Researcher: Which surface of the target does this binder cover? The target is Cmr5, a CRISPR type III-B/RAMP module-associated protein from Gammaproteobacteria, and the design is a 63-residue minibinder.

Target: MPIQTIEQERAKYALEKVQAVNPRDFDEWKARANEMPAMIQMNGLGQTVAFYLSKGGVHKQMYEILSDWLCKEKTNPNVEWKYANIEIYEKKLIDGITQGDMKTYRVAQAEAQALLIWVKKFSKAYC

Starting binder: SEKKKKRLREILEKLFLFDQKIFLAYLKKHVGSAGDRRRRLRSFERRNRKNYERIFKILAAKL

Co-folded model of the target and the binder:
Amino acid sequence: MPIQTIEQERAKYALEKVQAVNPRDFDEWKARANEMPAMIQMNGLGQTVAFYLSKGGVHKQMYEILSDWLCKEKTNPNVEWKYANIEIYEKKLIDGITQGDMKTYRVAQAEAQALLIWVKKFSKAYC
Amino acid sequence: SEKKKKRLREILEKLFLFDQKIFLAYLKKHVGSAGDRRRRLRSFERRNRKNYERIFKILAAKL
């Protein structure tokens, strides 16, 4: 089985999630996906994901996409994670990133941005 | 529950502190004037405290 890069895995995951978007939500989904990377840059990962969780709806769906990605177990033999030291106990992003240190938080923020590049691109293409 | 609200407050305060530290690191890398860094950090702190309080109210109401 060929070794896939982390970038290929990000793209695969993002595409799967975008393809599951209900067409009635396309306009809101595109807007929220476009805004999220900018908000992380301006306000930080913590505020952004807490805000998306608080809003519910499409916002919360994007929180869950990030949470599932960043909190997934280290059992995938085909992916090398730059943040292997992140301790995320309950697969819930907001709980997980507060249980680690600043190094873990910075890695989580960089990884969230890397994934959101693909979410934003596929949202423009398919929504 | 007051216990769940206390834990939520603790989580959000930790997130706030992490965001402050990252922003300070950005300022040290990109802003040379110490006075400008202090001014920008205070403005960021005020804005983010207001935002986190609003987020707390919304999430706490769901508990």

Modeller: It covers two neighbouring, mostly helical stretches. Binder helix 1 lies mainly along the target's Ile94 to Arg106, while helix 2 follows its Asn43 to Ser54. Every structure and effect here is a computed prediction, not a measurement. Each candidate is compared with the baseline, the best design so far.

Researcher: Any binding penalty from Ala25→Val/Asn51→Ile?

Modeller: Yes, a large predicted penalty. Position 25 on helix 1 only grazes target Arg106 either way. On helix 2, isoleucine still touches target Gln47 but cannot make asparagine's hydrogen bond to it. That loss is a plausible cause, though the mutations aren't separated.

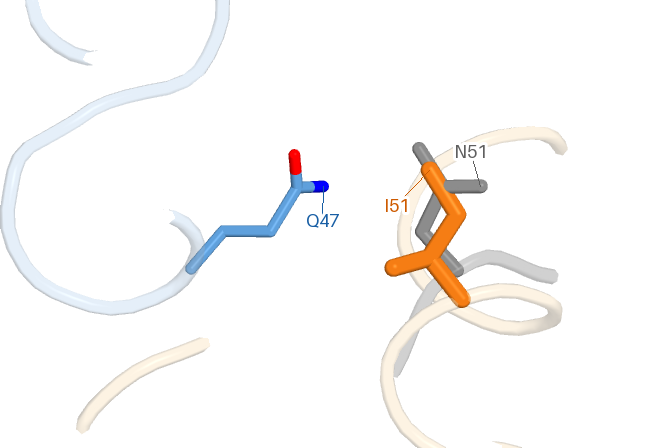
Asn51→Ile beside target Gln47, with the old side chain in gray, the new in orange and the target in blue. Here and below, any dashes link polar atoms that lie close in one sampled model; the description keeps to bonds found in a majority of the models.

Researcher: Is Lys14→Glu harmful or helpful?

Modeller: Very harmful, the prediction suggests. Lys14 on helix 1 rests against target Thr98 and hydrogen-bonds to its backbone. Glutamate reverses the charge and cannot donate that bond, which may explain why this candidate has no reliable placement.

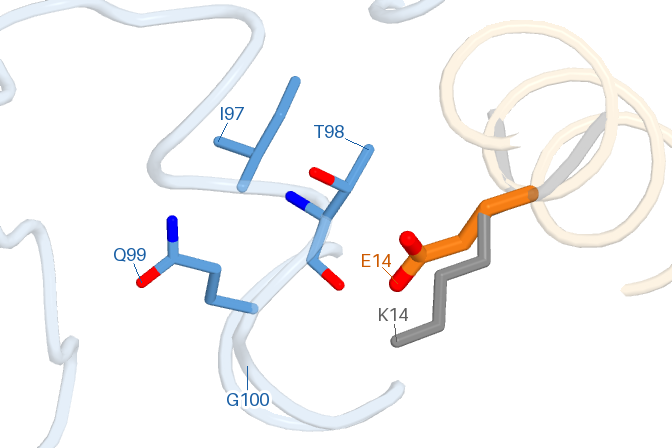
Lys14→Glu laid onto the baseline's pose, near target Ile97 to Gly100.

Researcher: I'm deciding whether to order Leu15→Tyr/Ile55→Tyr. Does it bind better or worse than the baseline?

Modeller: Far worse, as modelled. Leu15 on helix 1 nestles among target Gly46, Ile94, Ile97 and Thr98, while Ile55 on helix 2 meets target Ala50 and Phe51. Tyrosine may be too bulky or polar for either site, but the new arrangement is uncertain.

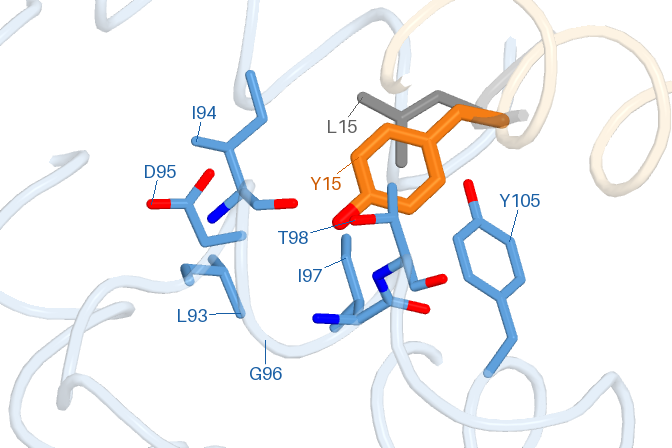
Leu15→Tyr laid onto the baseline's pose, near target Ile94, Ile97, Thr98 and Tyr105.

Researcher: In the model, does Lys14→Pro/Arg54→Gln tighten or loosen the complex?

Modeller: It loosens the modelled complex greatly, leaving no dependable pose. Proline cannot supply lysine's bond to target Thr98 and tends to break helices. Arg54 on helix 2 merely brushes target Phe51, so proline is the likelier culprit.

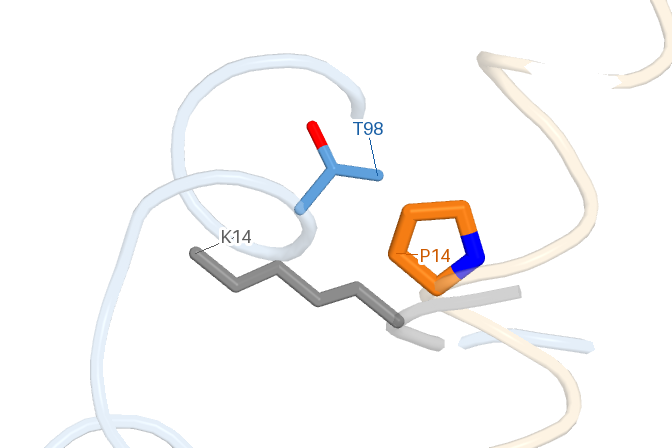
Lys14→Pro beside target Thr98.

Researcher: Any binding penalty from Phe18→Tyr?

Modeller: Yes, a penalty is predicted. Phe18 on helix 1 lies against target Asp101, Met102 and Tyr105. Tyrosine gains a hydrogen bond to the target's Gly100 backbone but loses the Asp101 contact. Perhaps that bond doesn't repay the cost of stripping water from the hydroxyl.

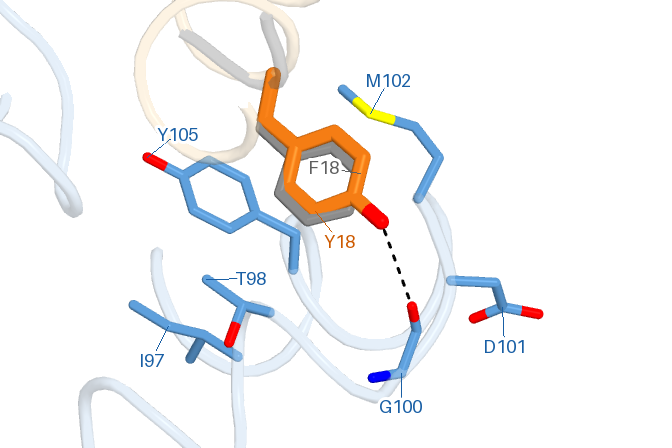
Phe18→Tyr among target Gly100, Asp101, Met102 and Tyr105.

Researcher: Is Ile11→Met/Arg54→Tyr harmful or helpful?

Modeller: Harmful, going by the prediction. Position 11 on helix 1 switches from target Ile94 to Thr98, and the tyrosine settles against target Phe51. Despite gains elsewhere, binder Leu15 also loses Ile94, and binder Asp19 loses its bond to the target's Gln47 backbone. Those losses may outweigh the additions.

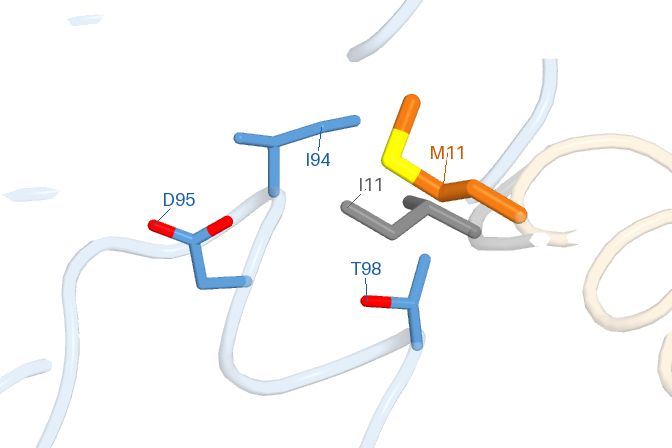
Ile11→Met near target Ile94, Asp95 and Thr98.

Researcher: Would Leu15→Phe bind better or worse than the baseline?

Modeller: Worse; predicted binding drops. The ring reaches target Tyr105 but gives up Ile94. Binder Asp19 loses its contact with target Gly44 and its bond to the Gln47 backbone, and binder Phe44 leaves target Asn43. The larger side chain seems to displace the surrounding interface.

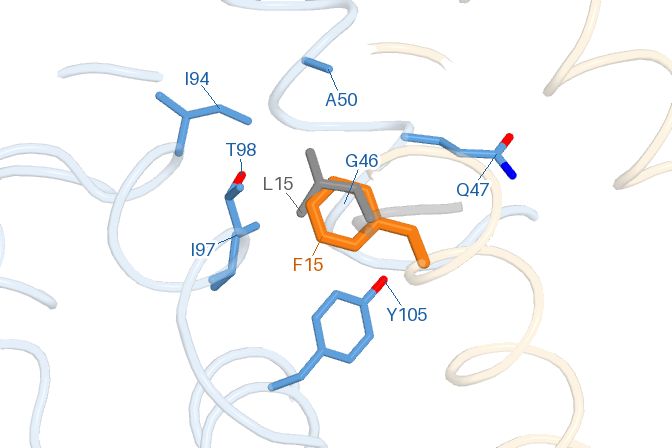
Leu15→Phe among target Gly46, Ile94, Ile97, Thr98 and Tyr105.

Researcher: Does Phe18→Leu tighten or loosen the complex?

Modeller: It loosens the computed complex sharply. Leucine keeps target Tyr105 but no longer reaches Asp101 or Met102, and binder Asn51 loses its hydrogen bond to target Gln47. Being hydrophobic apparently isn't enough here; the ring's breadth seems to matter.

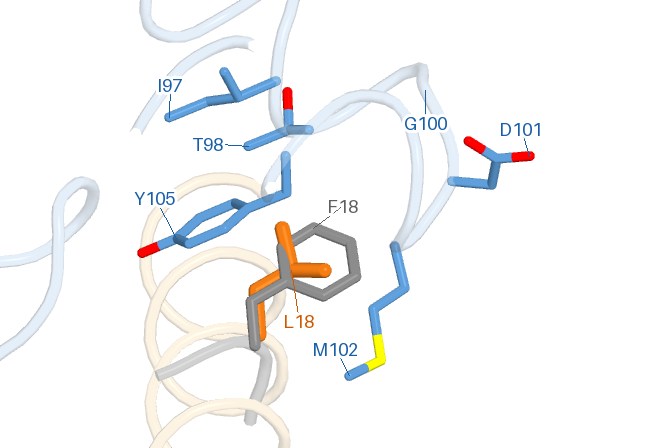
Phe18→Leu near target Asp101, Met102 and Tyr105.

Researcher: Any binding penalty from Asn48→Gln/Ile58→Phe?

Modeller: Yes, a heavy one in the model. Both sit on helix 2. The longer glutamine loses asparagine's hydrogen bond to target Gln47, while position 58 stays against target Ser54. Binder Tyr52 also lets go of Gln47, although binder Phe16 now touches it. Disturbed bonding around Gln47 is a reasonable explanation.

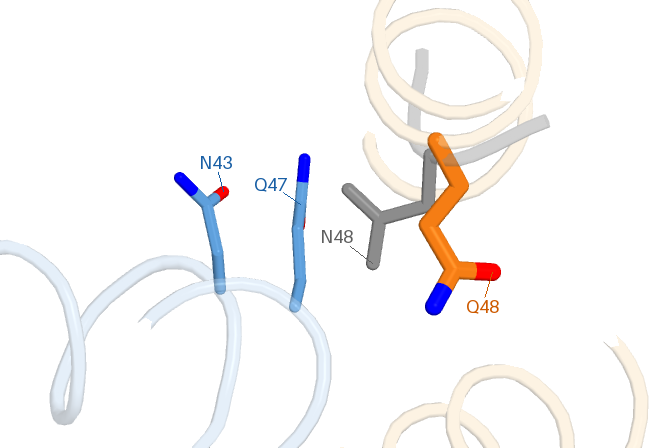
Asn48→Gln beside target Asn43 and Gln47.

Researcher: Is Ile11→Thr/Lys14→Thr harmful or helpful?

Modeller: Harmful, as predicted here. Both threonines touch target Thr98, but position 11 leaves target Ile94 and position 14 loses its bond to the Thr98 backbone. Binder Phe18 picks up target Ile97, seemingly too little to compensate.

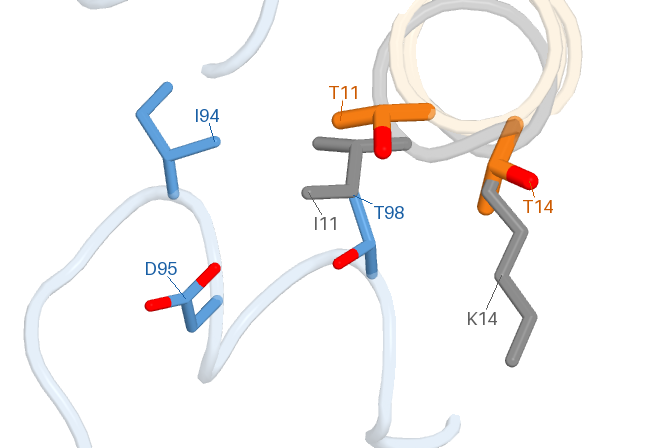
Ile11→Thr/Lys14→Thr near target Ile94, Asp95 and Thr98.

Researcher: If I order Phe44→Tyr/Lys62→Arg, should I expect better or worse binding?

Modeller: Expect worse. On helix 2, the tyrosine keeps target Asn43 and adds a hydrogen bond to its backbone. The arginine bonds to the target backbone at Leu53 as well as the existing Ser54. These contacts don't explain the decline.

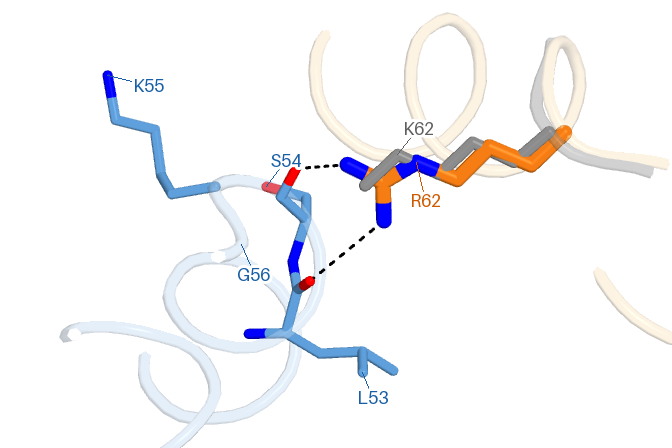
Lys62→Arg beside target Leu53 to Gly56.

Researcher: Does Ile11→Thr/Leu12→Phe tighten or loosen the complex?

Modeller: It loosens the predicted complex a great deal. On helix 1, Leu12 only skims target Ala50 and Ile94, whereas phenylalanine presses against Ala50. Position 11 again trades target Ile94 for Thr98. Binder Leu15 loses Ile94 too, and binder Asp19 its bond to the target's Gln47 backbone, suggesting a poorly seated helix.

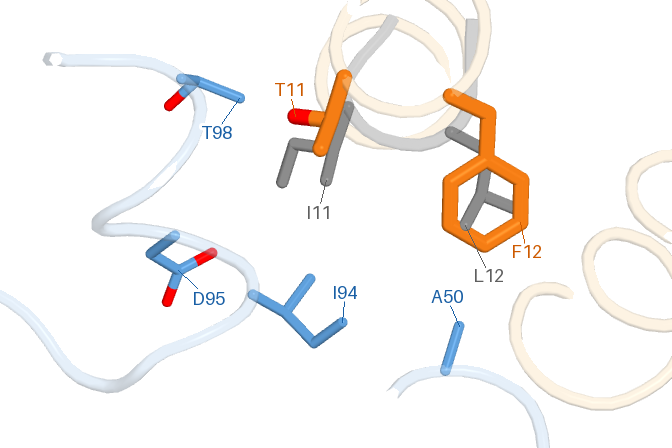
Ile11→Thr/Leu12→Phe near target Ala50, Ile94 and Thr98.

Researcher: Any binding penalty from Leu15→Arg/Tyr52→Val?

Modeller: Yes, a severe predicted penalty, and the binder's placement becomes uncertain. Arginine brings charge to a largely hydrophobic site. Valine removes the helix 2 tyrosine that covers target Gly46 and Gln47 and bonds to the latter's backbone. Either could be responsible.

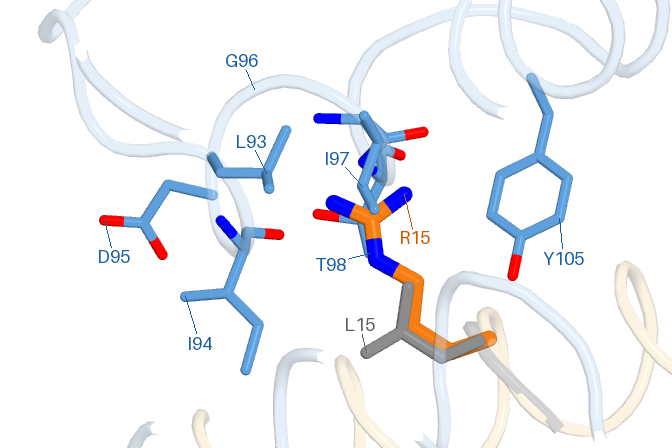
Leu15→Arg laid onto the baseline's pose, near target Ile94, Ile97, Thr98 and Tyr105.

Researcher: Is Glu45→Arg harmful or helpful?

Modeller: Helpful, the prediction suggests, so this candidate replaces the starting design as the baseline. Neither side chain at this helix 2 position keeps a consistent contact with the target. The charge reversal might act indirectly, but the contacts offer no explanation.

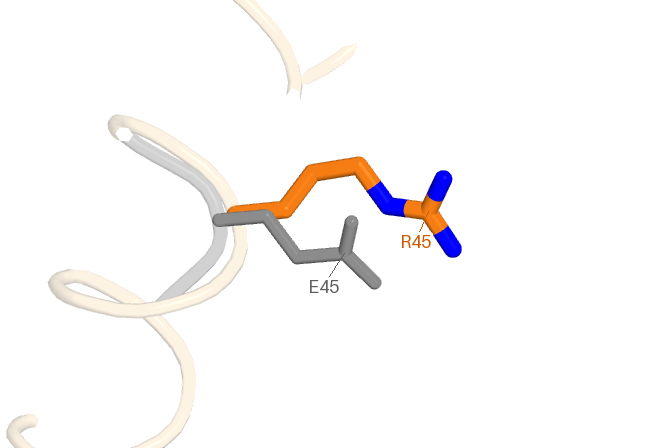
Glu45→Arg, with no target residue close enough to draw.

Researcher: Would Ile22→Val/Ile58→Val bind better or worse than that baseline?

Modeller: Better; predicted binding improves, and both mutations join Arg45 in the baseline. Position 22 on helix 1 keeps target Tyr105 but releases Met102, while position 58 still meets target Ser54. Slightly smaller hydrophobic side chains may let the helices settle more comfortably, though neither mutation can be credited alone.

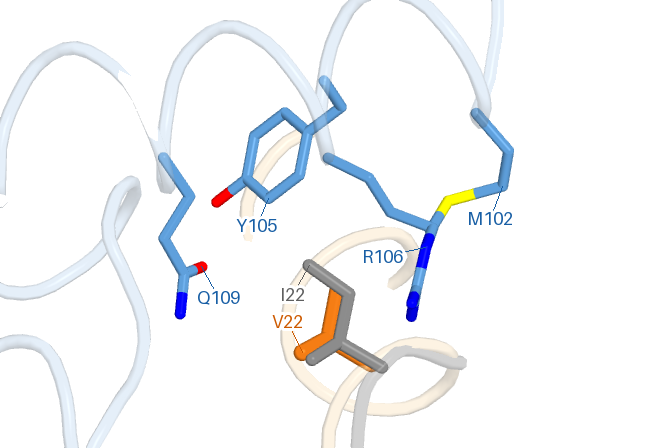
Ile22→Val near target Met102, Tyr105, Arg106 and Gln109.

Researcher: Does Lys57→Glu tighten or loosen the complex?

Modeller: Neither; modelled binding is about the same, so the baseline keeps Lys57. This helix 2 position has no lasting target contact with either charge, which fits its tolerance.

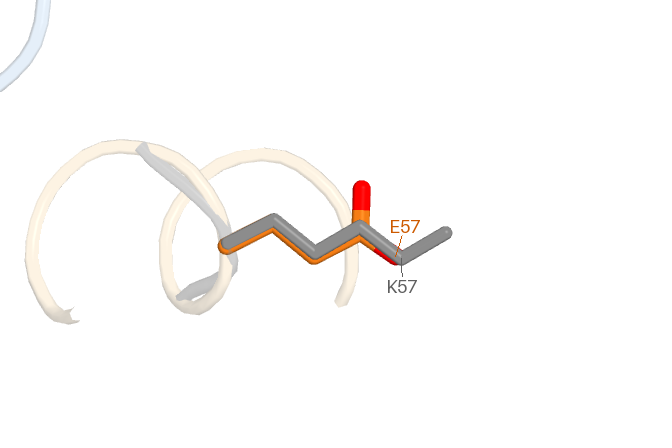
Lys57→Glu, with no target residue near enough to show.

Researcher: Any binding penalty from Lys21→Glu/Lys62→Arg?

Modeller: None to speak of is predicted, and no bonus either, so the baseline stands. Position 21 on helix 1 still touches target Met102, and arginine preserves lysine's bond to the target's Ser54 backbone. Binder Asn48 gains a bond to the backbone of target Asn43, without evident benefit.

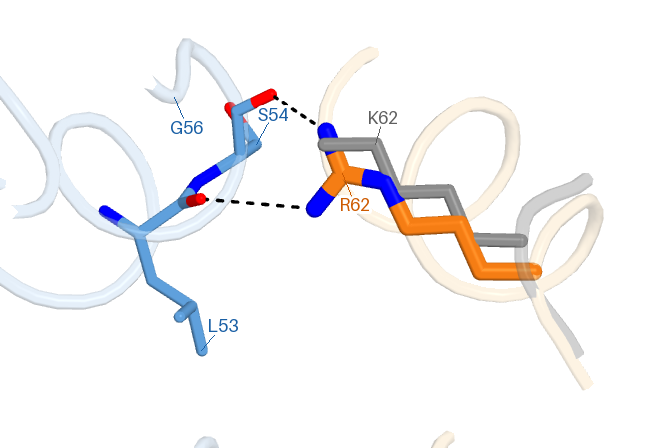
Lys62→Arg beside target Leu53, Ser54 and Gly56.

Researcher: Is Ile11→Leu/Lys14→Leu harmful or helpful?

Modeller: Very harmful, in the model. Both leucines lean on target Thr98, with position 11 leaving target Ile94 and position 14 losing its hydrogen bond. Binder Phe18 gains target Ile97, while binder Leu59 loses target Leu53. Extra hydrophobicity seems a poor substitute for the original shape and donor group.

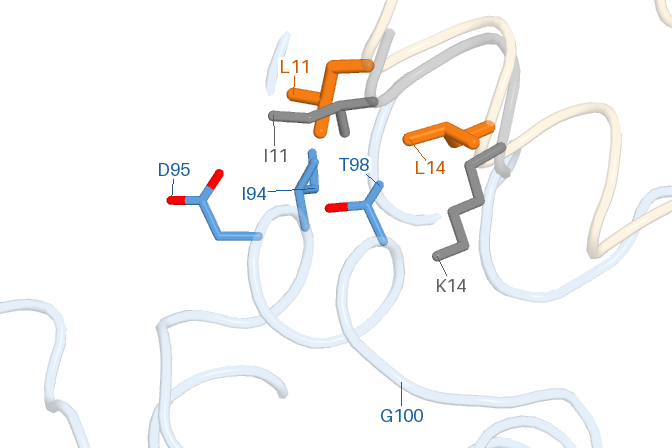
Ile11→Leu/Lys14→Leu near target Ile94, Asp95, Thr98 and Gly100.

Researcher: If I order Lys21→Glu alone, should it bind better or worse?

Modeller: Neither; predicted binding is about the same, and Lys21 stays. Both side chains touch target Met102, probably through their carbon stems. This also hints that Lys62→Arg is neutral, making Phe44→Tyr the suspect in their earlier pairing, though the baseline differs.

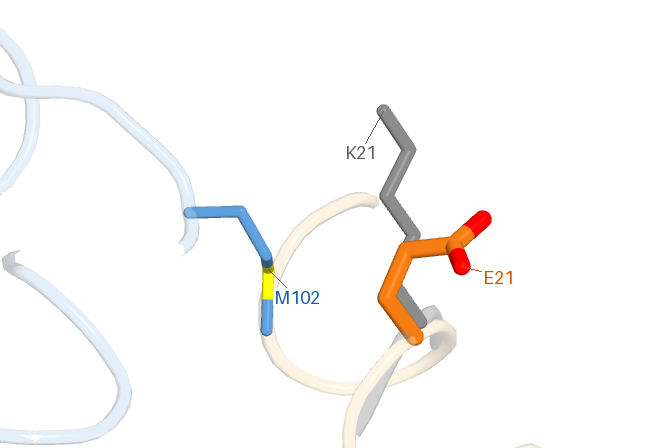
Lys21→Glu beside target Met102.

Researcher: Which design is best overall?

Modeller: The one carrying Ile22→Val/Glu45→Arg/Ile58→Val. It is predicted to bind far better than the starting design, and its interface is confidently modelled.

Final binder: SEKKKKRLREILEKLFLFDQKVFLAYLKKHVGSAGDRRRRLRSFRRRNRKNYERIFKVLAAKL

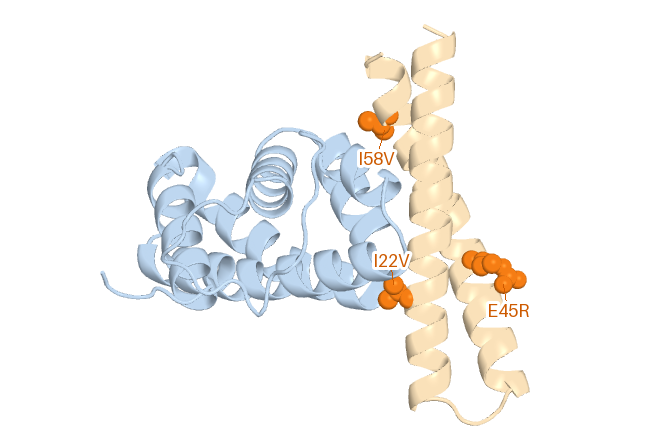
The whole final complex, with the target pale blue, the binder pale orange, and binder Val22, Arg45 and Val58 as orange spheres.

Researcher: So what does this target want from a binder?

Modeller: On helix 1, the predictions favor closely fitted hydrophobic side chains: Ile11 against target Ile94, Leu15 among target Gly46, Ile94, Ile97 and Thr98, and Phe18 across target Asp101, Met102 and Tyr105. They also favor Lys14, a long donor reaching the target's Thr98 backbone. Binder Asp19, never varied, bonds to target Tyr105 and the backbone of Gly46 and Gln47.

On helix 2, they favor keeping Asn48, Asn51 and Tyr52 hydrogen-bonded to target Gln47, with Phe44 and Ile55 providing nonpolar contact on either side, though that evidence comes from paired mutations. Valines at binder positions 22 and 58 help together, Arg45 helps for unclear reasons, and positions 21 and 57 accept either charge.

The predictions argue against bulk or charge at binder position 15, a smaller or more polar residue at 18, replacing Lys14, and changes that pull the binder off target Ile94 or Gln47. They give no reason to add hydrogen bonds for their own sake, especially at the expense of existing packing.